Designing a nanobody against a Bacillota nucleotidyltransferase domain protein

The starting design is a nanobody that finds no convincing place to sit on its target, a polymerase beta nucleotidyltransferase domain-containing protein from a Bacillota bacterium. All structures and binding outcomes here are computed, and none has been checked by experiment.

Target sequence: MNIMDLIDKNKKNIIKVAKKYNIEKVKVSALTKKGKKFKDKDIKLLISFNGENTLYDLLSFKKEINDILKRNIDVSTIESIHPDLRKHINETIEIL

Starting design: EVQLVESGGGLVQAGGSLRLSCVASGITVEDYWLAWYRQPPGNERDWVATIFSRYTNYADSVKGRFTVSRDNAKNTLYLQMNSLEPEDTATYYCWDLQNKIWGQGTLVTVSS

Structure prediction before any mutation:
């Protein structure tokens, strides 16, 4: 089962955890090198907190999500992505 | 070798509809992160819509009027465009986000 199927199957639980951590946006992103077929390891979650947050909040959210998905996907804030990649933010898929 | 070939563009009156097609080879539309972009005359390419798996996302200017879909058996991505406006006039491109490949585009002209 690929990572997008897992995310879709667990969408309600992902949203519940996001709300627990005061996360207002959850986006799915794939940033791959040219010429490569898309793989599960290329999937990231990009999130935005509603207000102040700590690194602990981010790591805790990441742990809970990966426990739900039985995977080890990367989670970053939208604000932390490299500026060159921000022009591709529209190519993401919104879950929340 | 990845190729994307758009078709279905043409001249349509405001309020009308068109369906654009993007036939893919070298990839499967089912497995790939794909998008539609458009380039109005004299302007940069603007994002229109993205599709991956069953998820879609749309630019605010087209929400409710445009729908992305695909036919996996024909390896084809579609853009259904309804309630067309003169501002929708552009060359429409299919975009493979993973391989970074553009199609050659299909021109849509919306007249008053």
């Amino acid at each position: 089962m690929n990572i997008m199927d897992l995310i879709d199957k667990n969408k309600k639980n992902i949203i519940k955890v996001a709300k627990k951590y005061n996360i207002e946006k959850v986006k799915v992103s794939a940033l791959t090198k040219k010429g490569k077929k898309f793989k599960d390891k290329d999937i990231k979650l990009l999130i935005s907190f509603n207000g102040e947050n700590t690194l602990y909040d981010l790591l805790s959210f990441k742990k809970e999500i990966n426990d739900i998905l039985k995977r080890n996907i990367d989670v970053s804030t939208i604000e932390s992505i490299h500026p060159d990649l921000r022009k591709h933010i529209n190519e993401t898929i919104e879950i929340l | 070798e990845v190729q994307l070939v758009e078709s279905g563009g043409g001249l349509v009156q405001a309020g009308g509809s068109l369906r654009l097609s993007c036939v893919a080879s070298g990839i499967t539309v089912e497995d790939y992160w794909l998008a539609w972009y458009r380039q109005p005359p004299g302007n940069e390419r603007d994002w229109v819509a993205t599709i991956f798996s069953r998820y879609t996302n749309y630019a605010d200017s087209v929400k409710g009027r445009f729908t992305v879909s695909r036919d996996n058996a024909k390896n084809t991505l579609y853009l259904q465009m309804n309630s067309l406006e003169p501002e929708d006039t552009a060359t429409y491109y299919c975009w493979d986000l993973q391989n970074k490949i553009w199609g050659q585009g299909t021109l849509v002209t919306v007249s008053s």

Numbering runs sequentially along each chain, without an antibody scheme. Residues belong to the nanobody unless called the target's, and CDR1, CDR2 and CDR3 are its binding loops. Each trial is built on and compared with the working design, the best so far.

Q: What does Y55->F/L97->K do to the starting design?

A: It is predicted to strengthen binding, and becomes the working design. The nanobody now has a definite position. In CDR2, F55 rests against target D8, K11, I93 and I95, where shedding the tyrosine hydroxyl may suit the isoleucines. In CDR3, K97 lies along target A30 and T32, hydrogen bonds to the backbone of that alanine and forms a salt bridge with target E91, which leucine cannot do. Either mutation could be responsible.

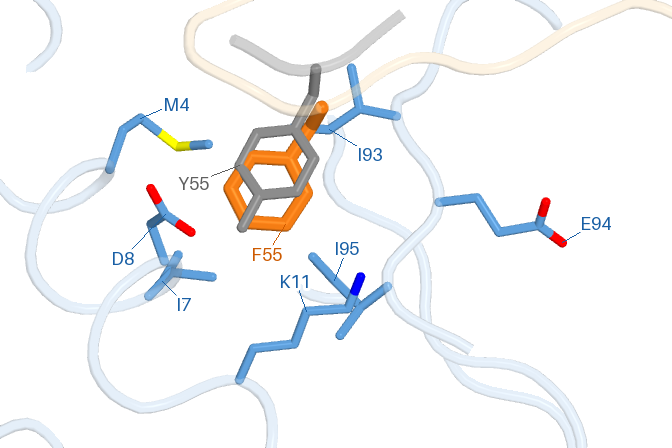
Y55->F is shown near target D8, K11, I93 and I95, with the old side chain gray, the new one orange and target residues blue. Only one of the repeated predictions is pictured each time, with dashes for its possible hydrogen bonds; the text goes by what most predictions agree on, which may be fewer bonds.

Q: What comes of L34->M/R54->N/N57->S/Q98->N?

A: Predicted binding strengthens, and all four mutations carry forward. In CDR2, N54 gives up arginine's salt bridge with target D8, while S57 trades a hydrogen bond to target T92 for one to the backbone of target E94. In CDR3, N98 keeps contact with target G35 and F38 and bonds to the backbone of target K36 instead of K34. CDR1 position 34 has no lasting contact either way, but nearby D31 and Y32 now engage target K37, as W33 and A35 leave target E91. No single change can take the credit.

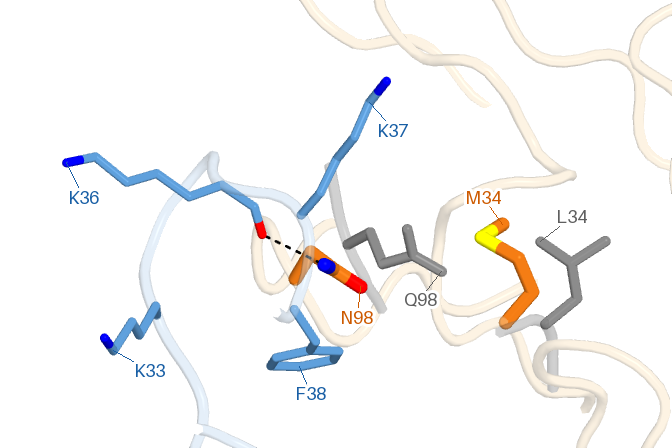
Q98->N and L34->M are shown with target K33, K36, K37 and F38.

Q: How does T50->S/S53->P/N54->Q/K100->Q fare?

A: This set is predicted to weaken binding and is dropped. In CDR2, S50 keeps threonine's hydrogen bond to the backbone of target E91 but loses contact with target I93, so the missing methyl group may matter. P53 still meets target M4, and Q100 in CDR3 still meets target T32, while Q54 loses a faint touch on target D5 and D8.

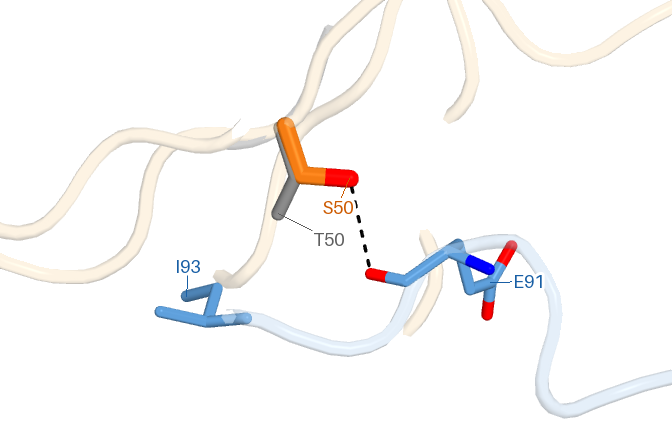
T50->S is shown beside target E91 and I93.

Q: What about Y32->R/F55->M/S57->P?

A: Binding is predicted to weaken sharply, with no reliable placement, so the working design stands. There, Y32 leans on target K37, which an arginine might repel, and F55 covers target M4, I7, D8, I93 and I95, a surface that may favor a flat ring. Proline also removes the hydrogen bond donors at position 57.

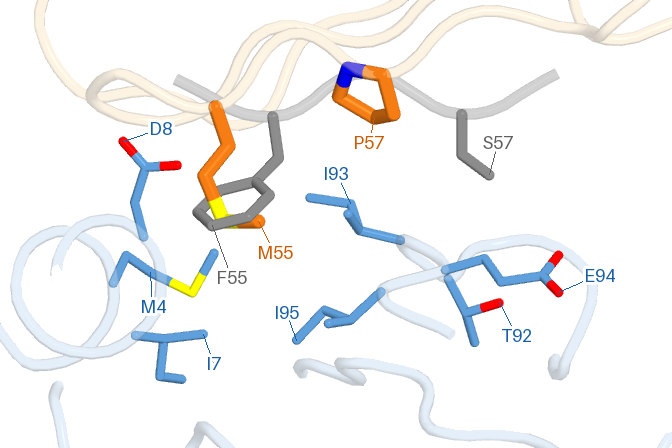
F55->M and S57->P appear near target M4, I7, I93, E94 and I95.

Q: What is the effect of D31->Y/S57->Y?

A: The pair is predicted to weaken binding greatly and is set aside. No clear binding position remains. Tyrosine lacks the charge that pairs D31 with target K37, and it may be too bulky for the spot where S57 meets target I93 and E94.

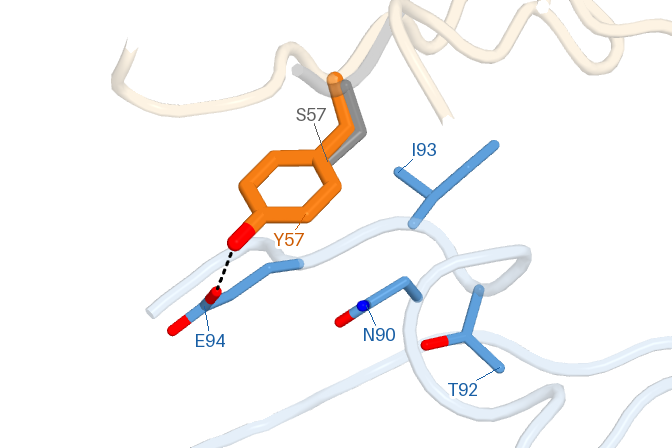
S57->Y is drawn with target N90, T92, I93 and E94.

Q: And D31->E/S53->G/F55->Y/S57->Y?

A: Predicted binding again falls steeply, and nothing is kept. The placement is too uncertain to read new contacts. E31 preserves the negative charge, but glycine removes a side chain next to target M4, and Y55 restores the starting hydroxyl. S57->Y is shared with the previous trial, which makes it a suspect without proving it responsible.

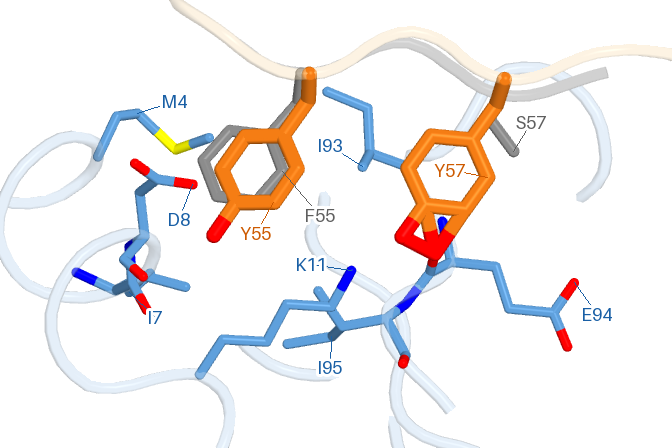
F55->Y and S57->Y are shown near target I7, D8, I93, E94 and I95.

Q: What happens with K97->G/N99->S in CDR3?

A: A large weakening of binding is predicted, and the pair is discarded. In the working design, K97 touches target F38 and pairs with target E91, while N99 hydrogen bonds to the backbone of target G35. The variant has no settled position, perhaps because glycine removes the salt bridge and loosens the loop, though the shorter S99 may contribute.

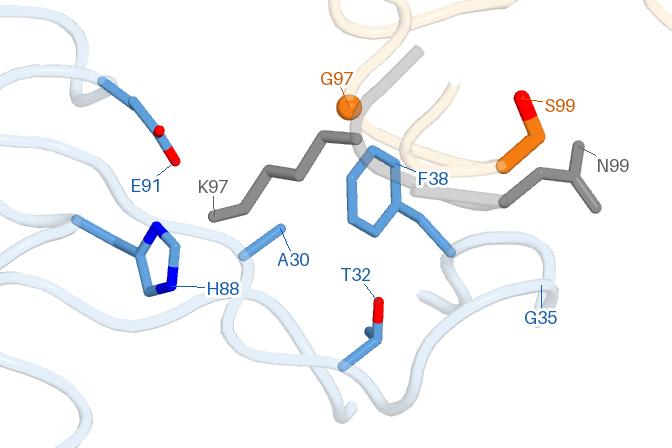
K97->G and N99->S appear with target A30, G35, F38 and E91.

Q: Where does D31->L/N54->S/N98->S lead?

A: It leads to much weaker predicted binding and is not adopted. The nanobody cannot be placed with confidence. Leucine cannot replace the salt bridge from D31 to target K37, and serine may not reproduce the fit of N98 against target G35, K36 and F38. N54, only grazing target D5 and D8, has less contact to lose.

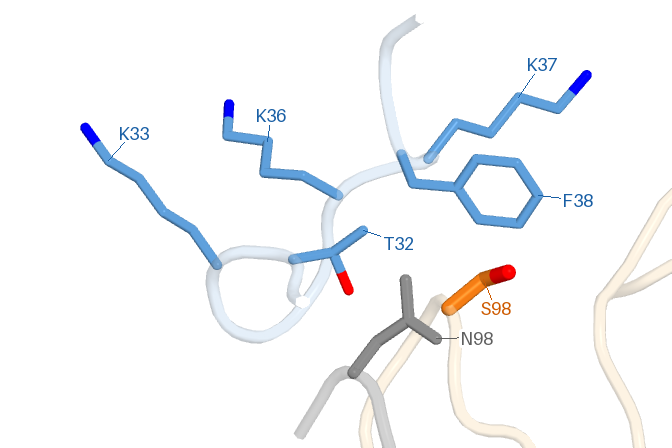
N98->S is shown near target K36, K37 and F38.

Q: How does F52->M/N54->I/F55->L/K100->R compare?

A: It is predicted to weaken binding considerably, leaving the working design unchanged. In CDR2, M52 keeps target M4 and F38 but loses target I43 and I93, and L55 no longer reaches target I95. I54 meets target D8, and R100 shifts from target T32 to K34. W47 and T50 also lose their contacts with target E91. Replacing both rings plausibly leaves the hydrophobic surface less well covered.

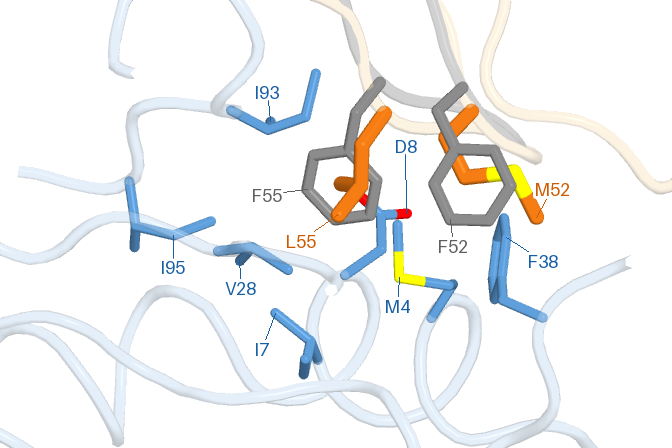
F55->L and F52->M are drawn among target M4, I7, F38, I93 and I95.

Q: What does T28->D/F52->Y/K100->L do?

A: These mutations are predicted to strengthen binding and enter the working design. Y52 keeps a ring against target M4, F38 and I93, though it loses target I43. L100 touches target T32 as lysine does, position 28 in CDR1 still has no stable contact, and K97 gains target A30. The contacts do not clearly explain the gain. A more negative nanobody might suit the target's lysine-rich loop.

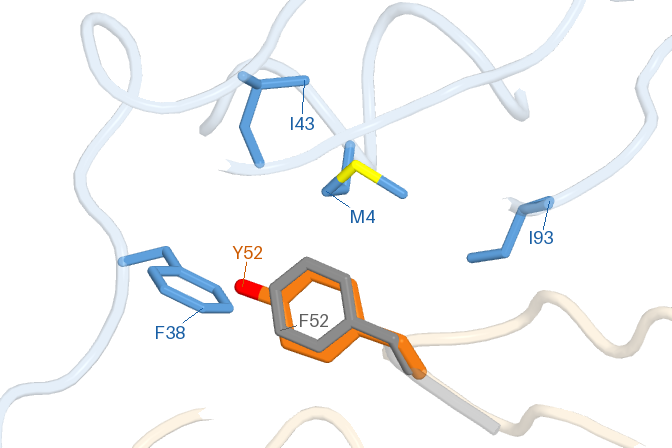
F52->Y is shown with target M4, F38, I43 and I93.

Q: What follows from W33->F/Y52->I/K97->H?

A: Modelled binding weakens markedly, so the set is dropped. Unlike tryptophan, F33 in CDR1 misses target S29, F38 and I93, meeting target L31 and E91 instead. H97 hydrogen bonds to target H88 and E91, but the salt bridge is gone, as is one between K63 and target E94. I52 retains tyrosine's partners and adds target A30, which hints that positions 33 and 97 bear more of the cost.

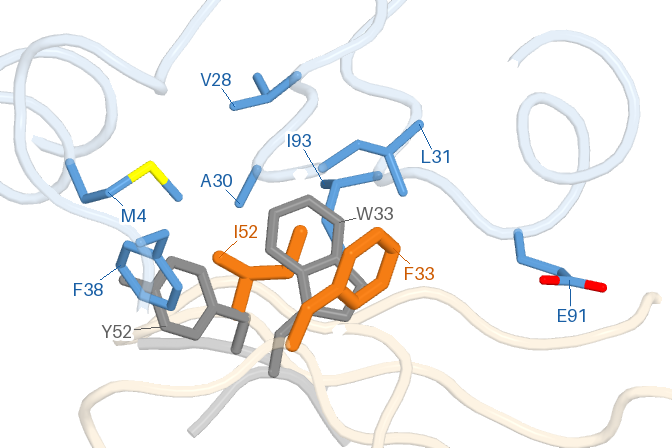
W33->F and Y52->I appear with target M4, A30, F38, E91 and I93.

Q: How does Y32->T/F55->Y/S57->L turn out?

A: It is predicted to weaken binding severely and is left behind. No dependable arrangement emerges. Threonine removes the ring beside target K37, Y55 adds a hydroxyl at a largely hydrophobic patch, and leucine puts bulk where serine approaches the backbone of target E94. Any of these could be responsible.

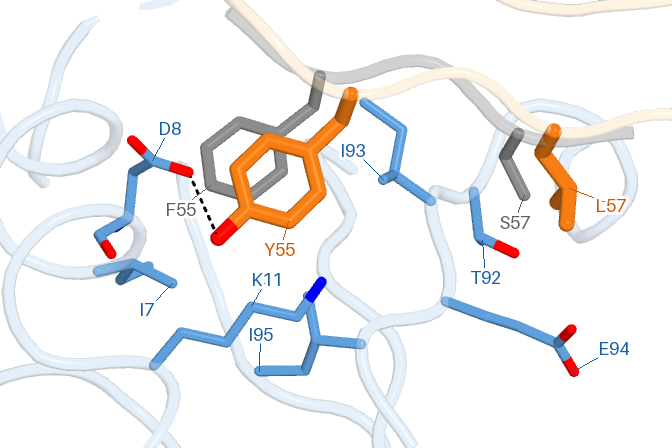
F55->Y and S57->L are shown near target D8, I93, E94 and I95.

Q: What is the result of Y52->E/K97->R?

A: Far weaker binding is expected, with no clear placement, and neither mutation stays. Glutamate brings a charge to where Y52 lies among target M4, F38 and I93, which is probably costly. Arginine could in principle still pair with target E91, but its own effect cannot be separated here.

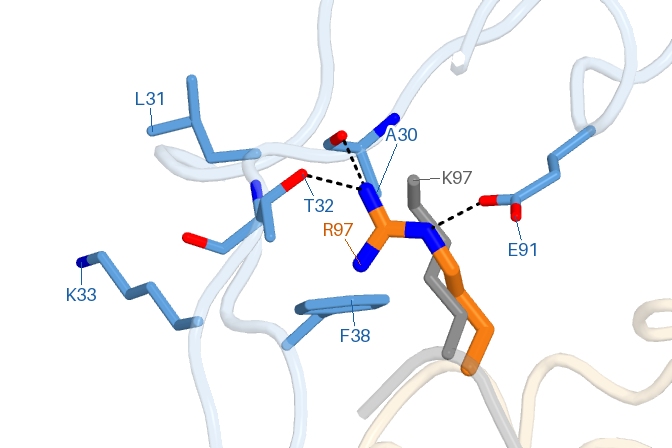
K97->R is drawn with target A30, T32, F38 and E91.

Q: What about Y52->M/F55->M/S57->V/N99->L?

A: The prediction is a major weakening of binding, and the working design holds. The variant finds no definite seat. Flexible methionines replace both rings that meet target M4 and I93, and valine removes the hydroxyl of S57. N99 by now only brushes target K34 and G35. Hydrophobic character alone may not be enough in CDR2.

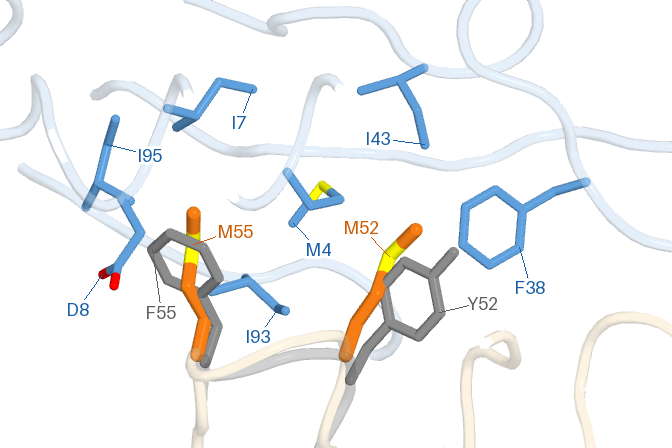
F55->M and Y52->M appear among target M4, I7, F38, I93 and I95.

Q: What happens with Y32->D/S53->G?

A: This pair is predicted to weaken binding and is not kept. Position 32 loses target K37, and position 53 loses target M4. Despite the added negative charge, the salt bridge from D31 to target K37 also disappears, suggesting that the tyrosine ring helps position that lysine. New contacts from W33 and L100 apparently do not compensate.

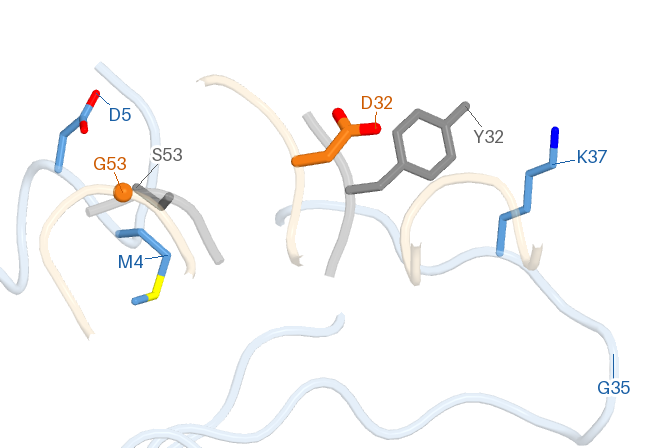
Y32->D and S53->G are shown with target M4, D5, G35 and K37.

Q: How does Y32->W/W33->F fare?

A: Binding is predicted to weaken substantially, and the pair is dropped. W32 keeps target K37 and adds target K36, but F33 loses target S29, T92 and I93 while gaining target E91. T50 also loses its backbone hydrogen bond to target E91. Both trials with W33->F fare poorly, suggesting that the larger ring matters, though neither isolates it.

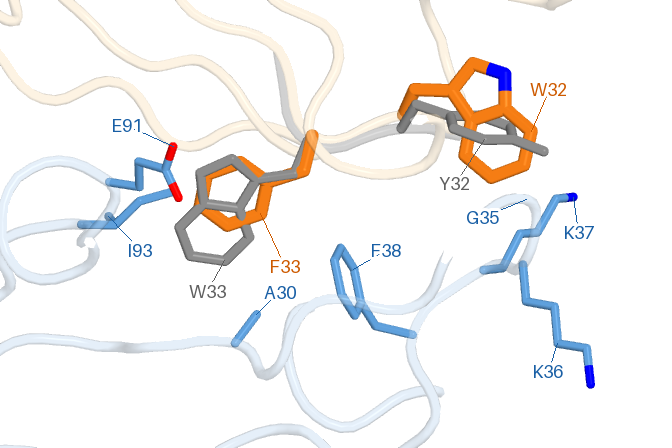
W33->F and Y32->W are drawn with target A30, K36, K37, F38 and I93.

The best design overall carries T28->D/L34->M/F52->Y/R54->N/Y55->F/N57->S/L97->K/Q98->N/K100->L. It is predicted to bind far more strongly than the start, with moderate confidence in the modelled interface.

Final design: EVQLVESGGGLVQAGGSLRLSCVASGIDVEDYWMAWYRQPPGNERDWVATIYSNFTSYADSVKGRFTVSRDNAKNTLYLQMNSLEPEDTATYYCWDKNNLIWGQGTLVTVSS

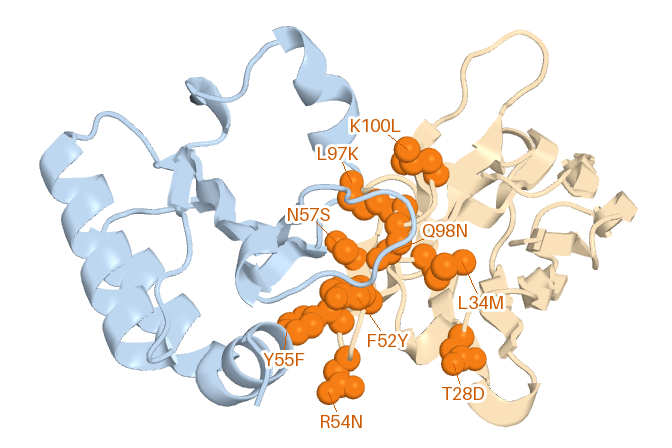
The final complex is shown with the target pale blue, the nanobody pale orange and side chains that differ from the start as orange spheres.

The predictions favor an aromatic center, with W33, Y52 and F55 together covering target M4, I7, A30, F38, I93 and I95. Beside it they favor compact polar residues: T50 and S57 bonding to the target backbone at E91 and E94, S53 against target M4, and N54 bonding to target D8.

Around this center, they favor matched charges: D31 with target K37, K97 with target E91, and framework K63 with target E94. Y32 lays a ring against target K37, while Y37, W47 and W95 also engage target E91. N98 holds the target loop's backbone at G35 and K36.

Changes to avoid, on these predictions, include shrinking W33, removing the rings at 32, 52 or 55, returning to tyrosine at 55, putting proline or larger hydrophobic residues at 57, and losing the charges at 31 or 97. Because every trial combines mutations, each of these preferences remains an inference.